Scientist: The target is competence protein ComGD from Lentilactobacillus farraginis, possibly just one domain of it.

Target sequence: MLFLMAYLFLEGITFDWHAQTVAQTQLNILKNQPNKLKRICDKQTYNQIRKARQIKLSFTTDNQGGSGIAYYPAKINHSKYYGITLKINSEIPTKFTLVRIRYFGKH

Starting minibinder: SMERAAELALELAGRDVRVELSNGRSARISRDSSGRYVLELTRVIRSSSSSFSYSRTHRVVTDDLRSKIEMHLPPRSEELLRALEREKRRLQ

Modelled complex:
């Protein structure tokens, strides 16, 4: 009983933690690849990422996506709100590709 | 469209509505005692081999319901719109 409840809870947390880790890693790589970064960002987001010395991505909710997409409202560098879209390439093993970052402001 | 979904959510917020979305998700739109909007986003995760389930709810309180819907629900704009339209008809 307790193992099943813990398993369901941990599975949800593990999925979101893995998504955040992949998004963080891919964004660190893309920060130094301006042509690729432009393809996934609006202009505001692109400028903020390029000028920042380091990037810290923090999801503010669990996954709000569906049907092959993971979506997270997020903060970057503890400032301003963004929407993070990941494609789910595979579920077993879970694989993600960061495909869009959209700017939402202060909220 | 998301704009139309947000407009309908604002119209219905005074009625404290809950709508079902896909994949065990639901949205509740209401107002608190001070008149601010409350958006509650719930996901229910069910075991396939038992009767156990658990849910997570993210609660957003805001003066700007439109912006919070736009930030939190972009992947689900059409299903949100359809669910809110259904709920509006039910309440008439």
């Amino acid at each position: 009983m307790l193992f099943l409840m813990a398993y369901l809870f941990l599975e949800g947390i593990t999925f979101d933690w893995h998504a955040q880790t992949v998004a963080q890693t891919q964004l660190n790589i893309l920060k130094n690849q301006p042509n690729k970064l432009k393809r996934i960002c609006d202009k505001q987001t692109y400028n903020q990422i390029r000028k920042a010395r380091q990037i810290k991505l923090s999801f503010t909710t669990d996954n709000q996506g569906g049907s092959g997409i993971a979506y997270y409202p997020a903060k970057i560098n503890h400032s301003k709100y963004y929407g993070i879209t990941l494609k789910i390439n595979s579920e077993i093993p879970t694989k993600f590709t960061l495909v869009r970052i959209r700017y939402f402001g202060k909220h | 469209s998301m704009e139309r979904a947000a407009e309908l959510a604002l119209e219905l917020a005074g009625r404290d509505v809950r709508v079902e979305l896909s994949n065990g998700r639901s949205a509740r739109i209401s107002r608190d005692s001070s008149g601010r909007y409350v958006l509650e986003l719930t996901r229910v995760i069910r075991s396939s081999s038992s009767s156990f389930s658990y849910s997570r709810t993210h609660r957003v309180v805001t003066d700007d319901l439109r912006s919070k819907i736009e930030m939190h629900l972009p992947p689900r704009s059409e299903e949100l719109l359809r669910a809110l339209e259904r709920e509006k008809r039910r309440l008439q």

All the structures and outcomes here come from computation, and none from experiment.

What does Glu70Ala do to the binder?

Colleague: Glu70, in the binder's second helix, only grazes the target's Phe104. The design ranks about the same, so the starting sequence remains the current lead. Alanine just brushes the target's Tyr71 and Phe104, which suggests the glutamate contributes little.

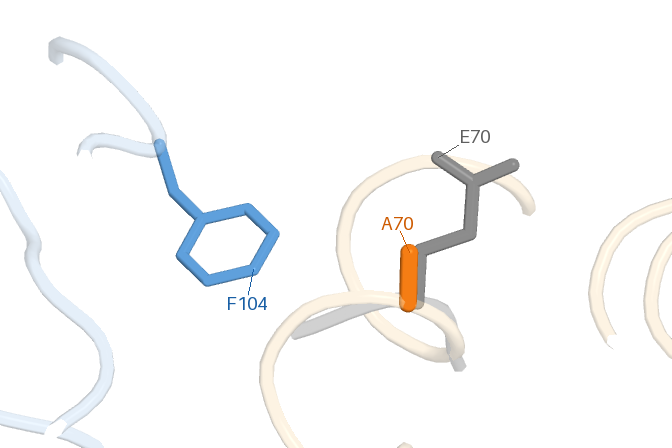
Glu70Ala beside the target's Phe104, with the old side chain in gray, the new one in orange and target residues in blue. In every panel, a dashed line is a polar contact in that particular model; the discussion ignores those that don't recur across predictions.

Scientist: What about Tyr54Phe?

Colleague: Tyr54, on the binder's fourth strand, rests against Leu8 and Phe9 in a target helix. The modelled interaction is essentially unchanged, and tyrosine stays. Phenylalanine keeps the contact with Phe9 but not Leu8, and the binder's Arg56 loses its salt bridge to the target's Asp16. Neither loss shows in the outcome.

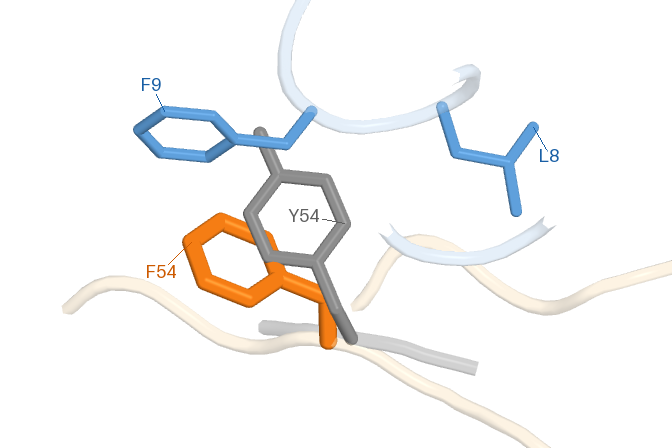
Tyr54Phe with the target's Leu8 and Phe9.

Scientist: And Arg43Asn, on the third strand?

Colleague: Arg43 makes only glancing contact with Asp62 in a target loop. By the model, the design is about as likely to bind as the current lead, and it is set aside. Asparagine skims the target's Asp62 and Asn63. The binder's Arg25 gains a hydrogen bond to the target's Gly65 backbone, and its Leu41 meets the target's Gln64, but these additions bring no net gain.

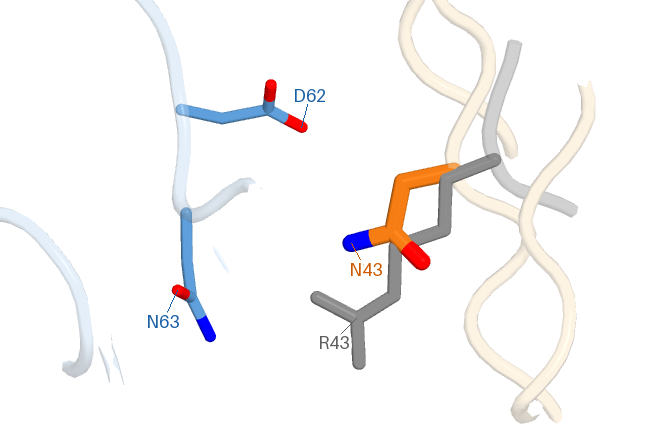
Arg43Asn near the target's Asp62 and Asn63.

Scientist: How does Pro74Met fare?

Colleague: Pro74 sits in the binder loop after the second helix, against the target's Tyr71. The ranking holds steady, so proline stays. Methionine keeps that contact and also reaches Arg102 and Phe104 on the target's strands. Covering more of this surface with a nonpolar side chain is apparently not enough to help.

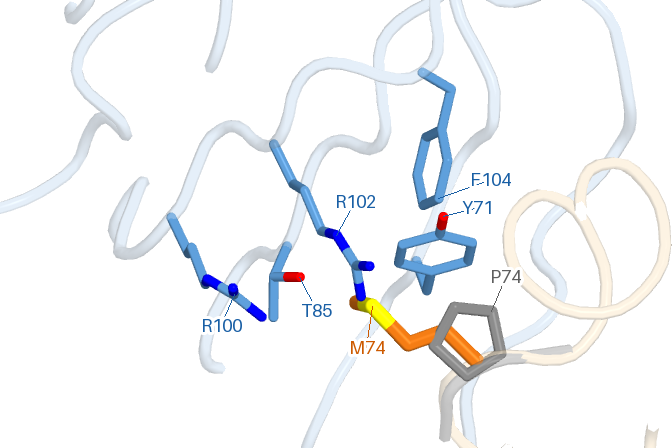
Pro74Met with the target's Tyr71, Thr85, Arg100, Arg102 and Phe104.

Scientist: What happens next door, with Pro75Ser?

Colleague: Pro75 nestles against the target's Gly65 and Tyr71. The mutation is predicted to destabilize the complex and is dropped. Serine has no lasting contact with the target, and a new salt bridge from the binder's Glu70 to the target's Arg102 does not compensate. The proline ring probably offers both a nonpolar surface and a restraint on the loop, which a small polar residue cannot replace.

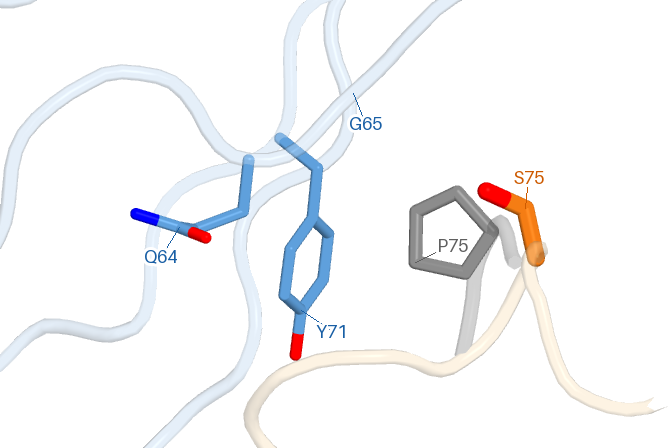
Pro75Ser with the target's Gln64, Gly65 and Tyr71.

Scientist: Back on the fourth strand, what does Arg56Tyr do?

Colleague: Arg56 forms a salt bridge with Asp16 in the target's helix. This design ranks lower, so arginine is retained. Tyrosine lies against the target's Asp62 instead, and the binder's Arg25 picks up a salt bridge to that same aspartate. A neutral ring cannot pair with the charge of Asp16, which may explain the decline. That bridge also disappears with Tyr54Phe at no evident cost, though, so fitting the bulky ring may be part of the problem.

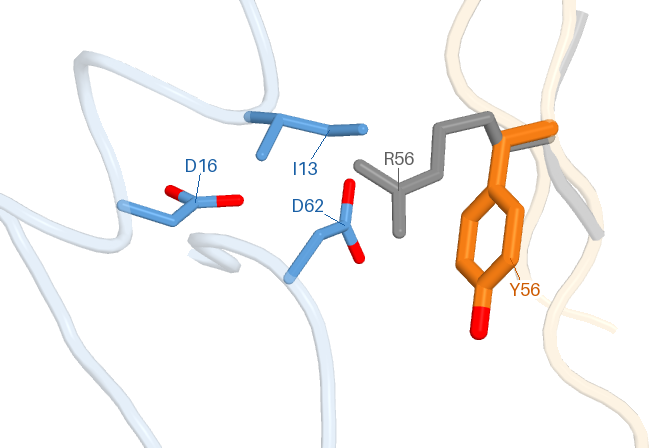
Arg56Tyr with the target's Ile13, Asp16 and Asp62.

Scientist: And Arg89Lys?

Colleague: Arg89 is in the binder's third helix and has no consistent contact with the target. The modelled interaction stays much as it is, and so does the current lead. Lysine makes no regular contact either, and it preserves the positive charge, so the target probably sees little difference.

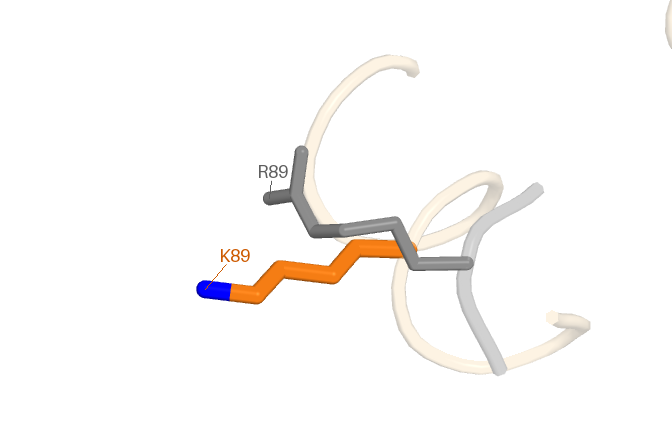
Arg89Lys, with no target residue close enough to draw.

Scientist: What about a large side chain at position 70, Glu70Trp?

Colleague: The glutamate, as before, only grazes the target's Phe104. The design ranks level with the current lead and is not carried forward. For all its size, tryptophan merely brushes the target's Tyr71, Arg102 and Phe104, while the binder's Ile45 gains a contact with the target's Leu8. With small, acidic and aromatic residues faring alike, position 70 seems to lie at a tolerant edge of the interface.

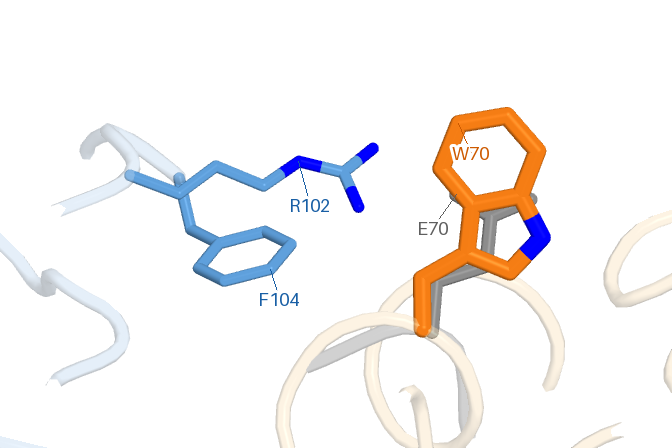
Glu70Trp beside the target's Arg102 and Phe104.

Scientist: Lys68Glu reverses a charge in the same helix. What is the result?

Colleague: Lys68 leans on His107, the target's last residue. With glutamate the binder is more likely to bind, by the model, and this design becomes the current lead. Glu68 leans on the same histidine, so the contacts alone do not explain the gain. One possibility is electrostatics: this end of the target carries several basic residues and may suit an acidic neighbor better than a lysine.

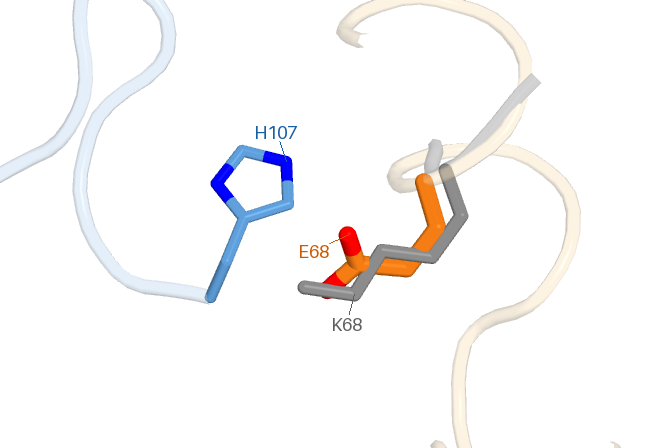
Lys68Glu next to the target's His107.

Scientist: With Glu68 in place, what does Glu7Asp do?

Colleague: Glu7, in the binder's first helix, does not engage the target in any sustained way. The mutation has no appreciable predicted effect on the complex and is left out. Aspartate is shorter, carries the same charge and likewise stays clear of the interface.

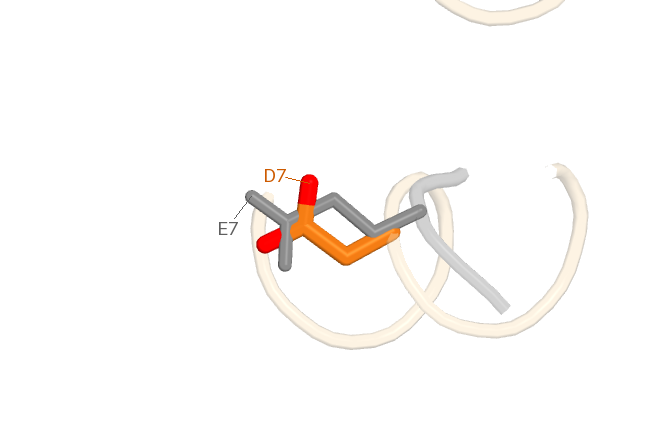
Glu7Asp, with no target residue near enough to show.

Scientist: How about Phe52Leu?

Colleague: Phe52 is in the binder loop leading into the fourth strand, and in the current lead it touches the target's Met5 and Leu8. The modelled interaction gets stronger, so Leu52 joins Glu68 in the current lead. Leucine settles against Met1, Leu4 and Met5 at the start of the target chain. A branched aliphatic side chain may fit among these nonpolar residues more easily than a flat ring, although that is a tentative reading.

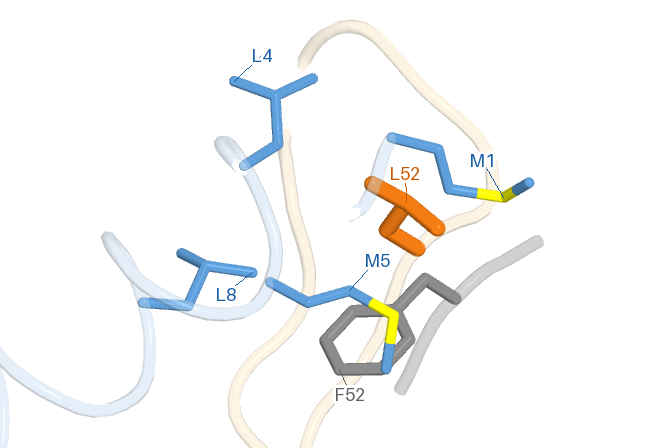
Phe52Leu with the target's Met1, Leu4, Met5 and Leu8.

Scientist: What does Pro75Ser do in this background?

Colleague: Here Pro75 rests on the target's Tyr71. The design is less likely to bind, by the model, and proline is kept. Serine again finds no stable partner, and the binder's neighboring Arg76 loses its hydrogen bond to the target's Gly65 backbone. The binder's Tyr54 picks up the target's Leu8, but that does not make up the difference. The effect on Arg76 fits the idea that proline holds this loop in shape.

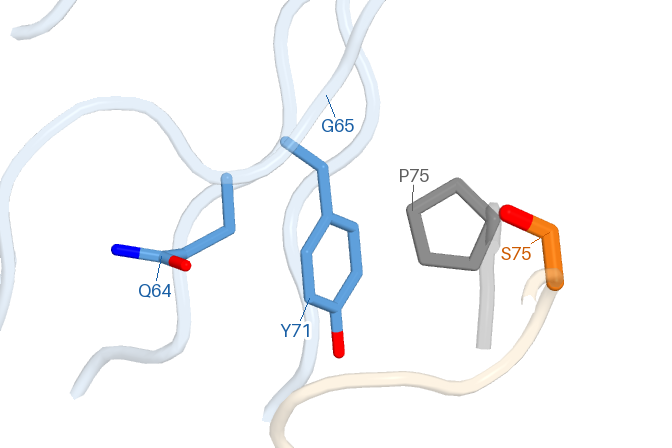
Pro75Ser in the Glu68 and Leu52 background, with the target's Gln64, Gly65 and Tyr71.

Scientist: And Ile45Tyr, on the third strand?

Colleague: Ile45 has only a faint contact with the target's Leu8. This mutation is predicted to stabilize the complex, and it goes into the current lead. Tyr45 forms a hydrogen bond to the target's Asp62, and the binder's Tyr54 gains contact with Leu8. Tyrosine is longer than isoleucine and ends in a hydroxyl well suited to a carboxylate, so it probably turns a marginal position into a useful polar link.

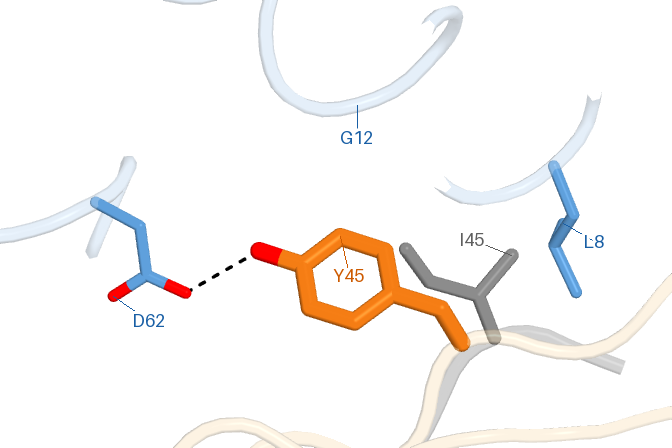
Ile45Tyr with the target's Leu8, Gly12 and Asp62.

Scientist: Now that Tyr45 is there, how does Tyr54Phe fare?

Colleague: Tyr54 lies against the target's Leu8 and Phe9. The modelled interaction gets weaker, so tyrosine stays. Phenylalanine touches the same residues, which leaves the decline unexplained by the contacts. Since this mutation makes no difference in the starting design, the value of the hydroxyl may depend on the surrounding residues.

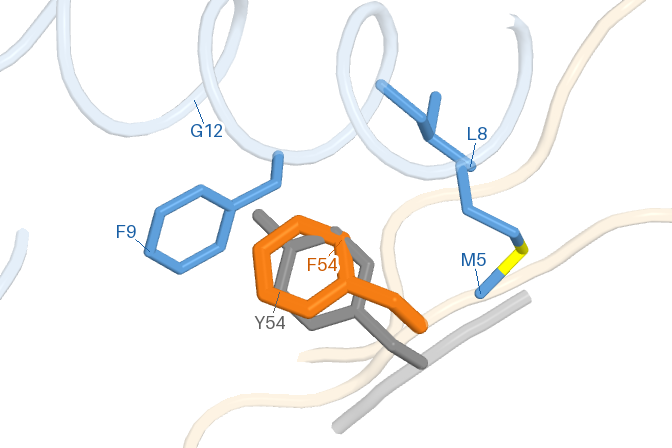
Tyr54Phe in the Tyr45 background, with the target's Met5, Leu8, Phe9 and Gly12.

Scientist: What about restoring the original residue with Leu52Phe?

Colleague: Leu52 sits against the target's Met1, Leu4 and Met5. The two designs rank about equally, and the current lead keeps leucine. Phenylalanine holds on to Met5 alone, yet pays no clear penalty. Leucine's earlier advantage therefore does not carry over to this background, and either nonpolar residue seems to serve.

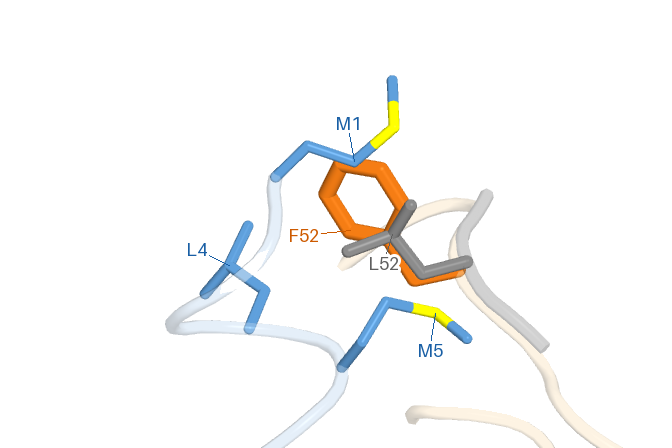
Leu52Phe with the target's Met1, Leu4 and Met5.

Scientist: And Pro74Asp?

Colleague: Pro74 still rests on the target's Tyr71. The design ranks higher and becomes the current lead. Aspartate keeps that contact, adds the target's Phe104 and forms salt bridges with its Arg100 and Arg102, while the binder's Pro75 loses touch with the target's Gly65. Methionine reaches much the same patch in the starting design without benefit, so the likely source of the gain is a negative charge facing the arginines.

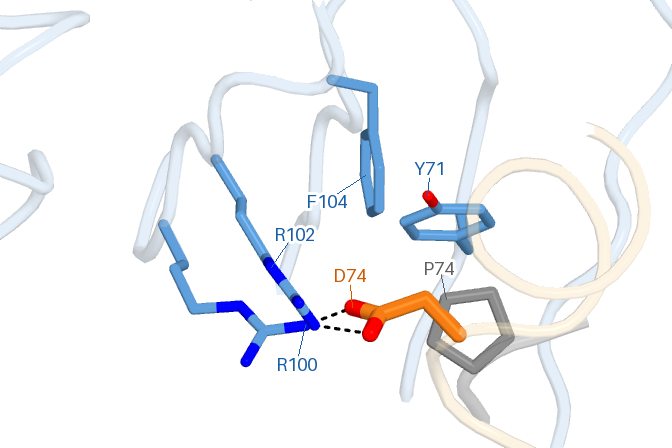
Pro74Asp with the target's Tyr71, Arg100, Arg102 and Phe104.

Scientist: Which design is the best overall?

Colleague: That last one, which carries Ile45Tyr + Phe52Leu + Lys68Glu + Pro74Asp. It ranks far higher than the start, and its interface is predicted with confidence.

Final sequence: SMERAAELALELAGRDVRVELSNGRSARISRDSSGRYVLELTRVYRSSSSSLSYSRTHRVVTDDLRSEIEMHLDPRSEELLRALEREKRRLQ

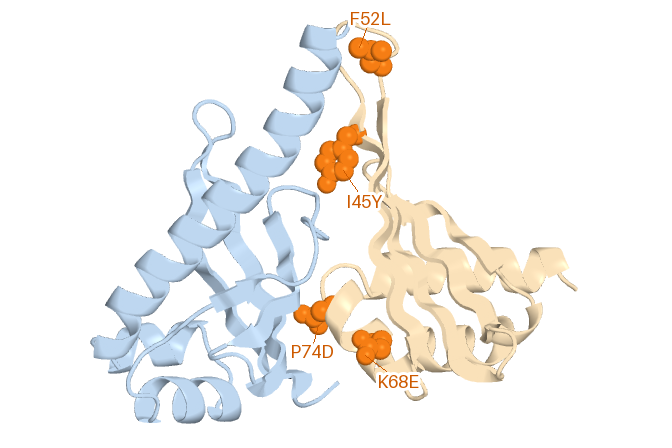
The whole final complex, with the target in pale blue, the binder in pale orange and the side chains that differ from the start as orange spheres.

Scientist: So what does this target want from a binder?

Colleague: On the target's strands and tail, the predictions favor acidic binder residues: Asp74 facing Arg100 and Arg102, and Glu68 beside His107. They also favor keeping the binder's Pro75 against the target's Ile69 and Tyr71. Nearby, the binder's Met71 makes a backbone hydrogen bond to Tyr71 and lies against the target's Pro73, Tyr81, Phe104 and His107, and the binder's His72 also meets Pro73.

Along the target's N-terminal helix, they favor a nonpolar residue at binder position 52 near Met5, tyrosine at 54 against Leu8 and Phe9, and arginine at 56 opposite Asp16.

The target's loop from Thr61 to Gly65 takes mainly hydrogen bond donors, with the binder's Tyr45 reaching Asp62 and its Arg25 and Arg76 bonding to the backbone, while its His58 rests on Thr61. Binder positions 25, 58, 71, 72 and 76 are never varied, so their best side chains remain unknown.

The predictions argue against serine at 75, tyrosine at 56 and, in the later background, phenylalanine at 54. They show nothing gained from the mutations at 7, 43, 70 and 89, or from methionine at 74, where matching the target's charge appears to matter more than covering its surface.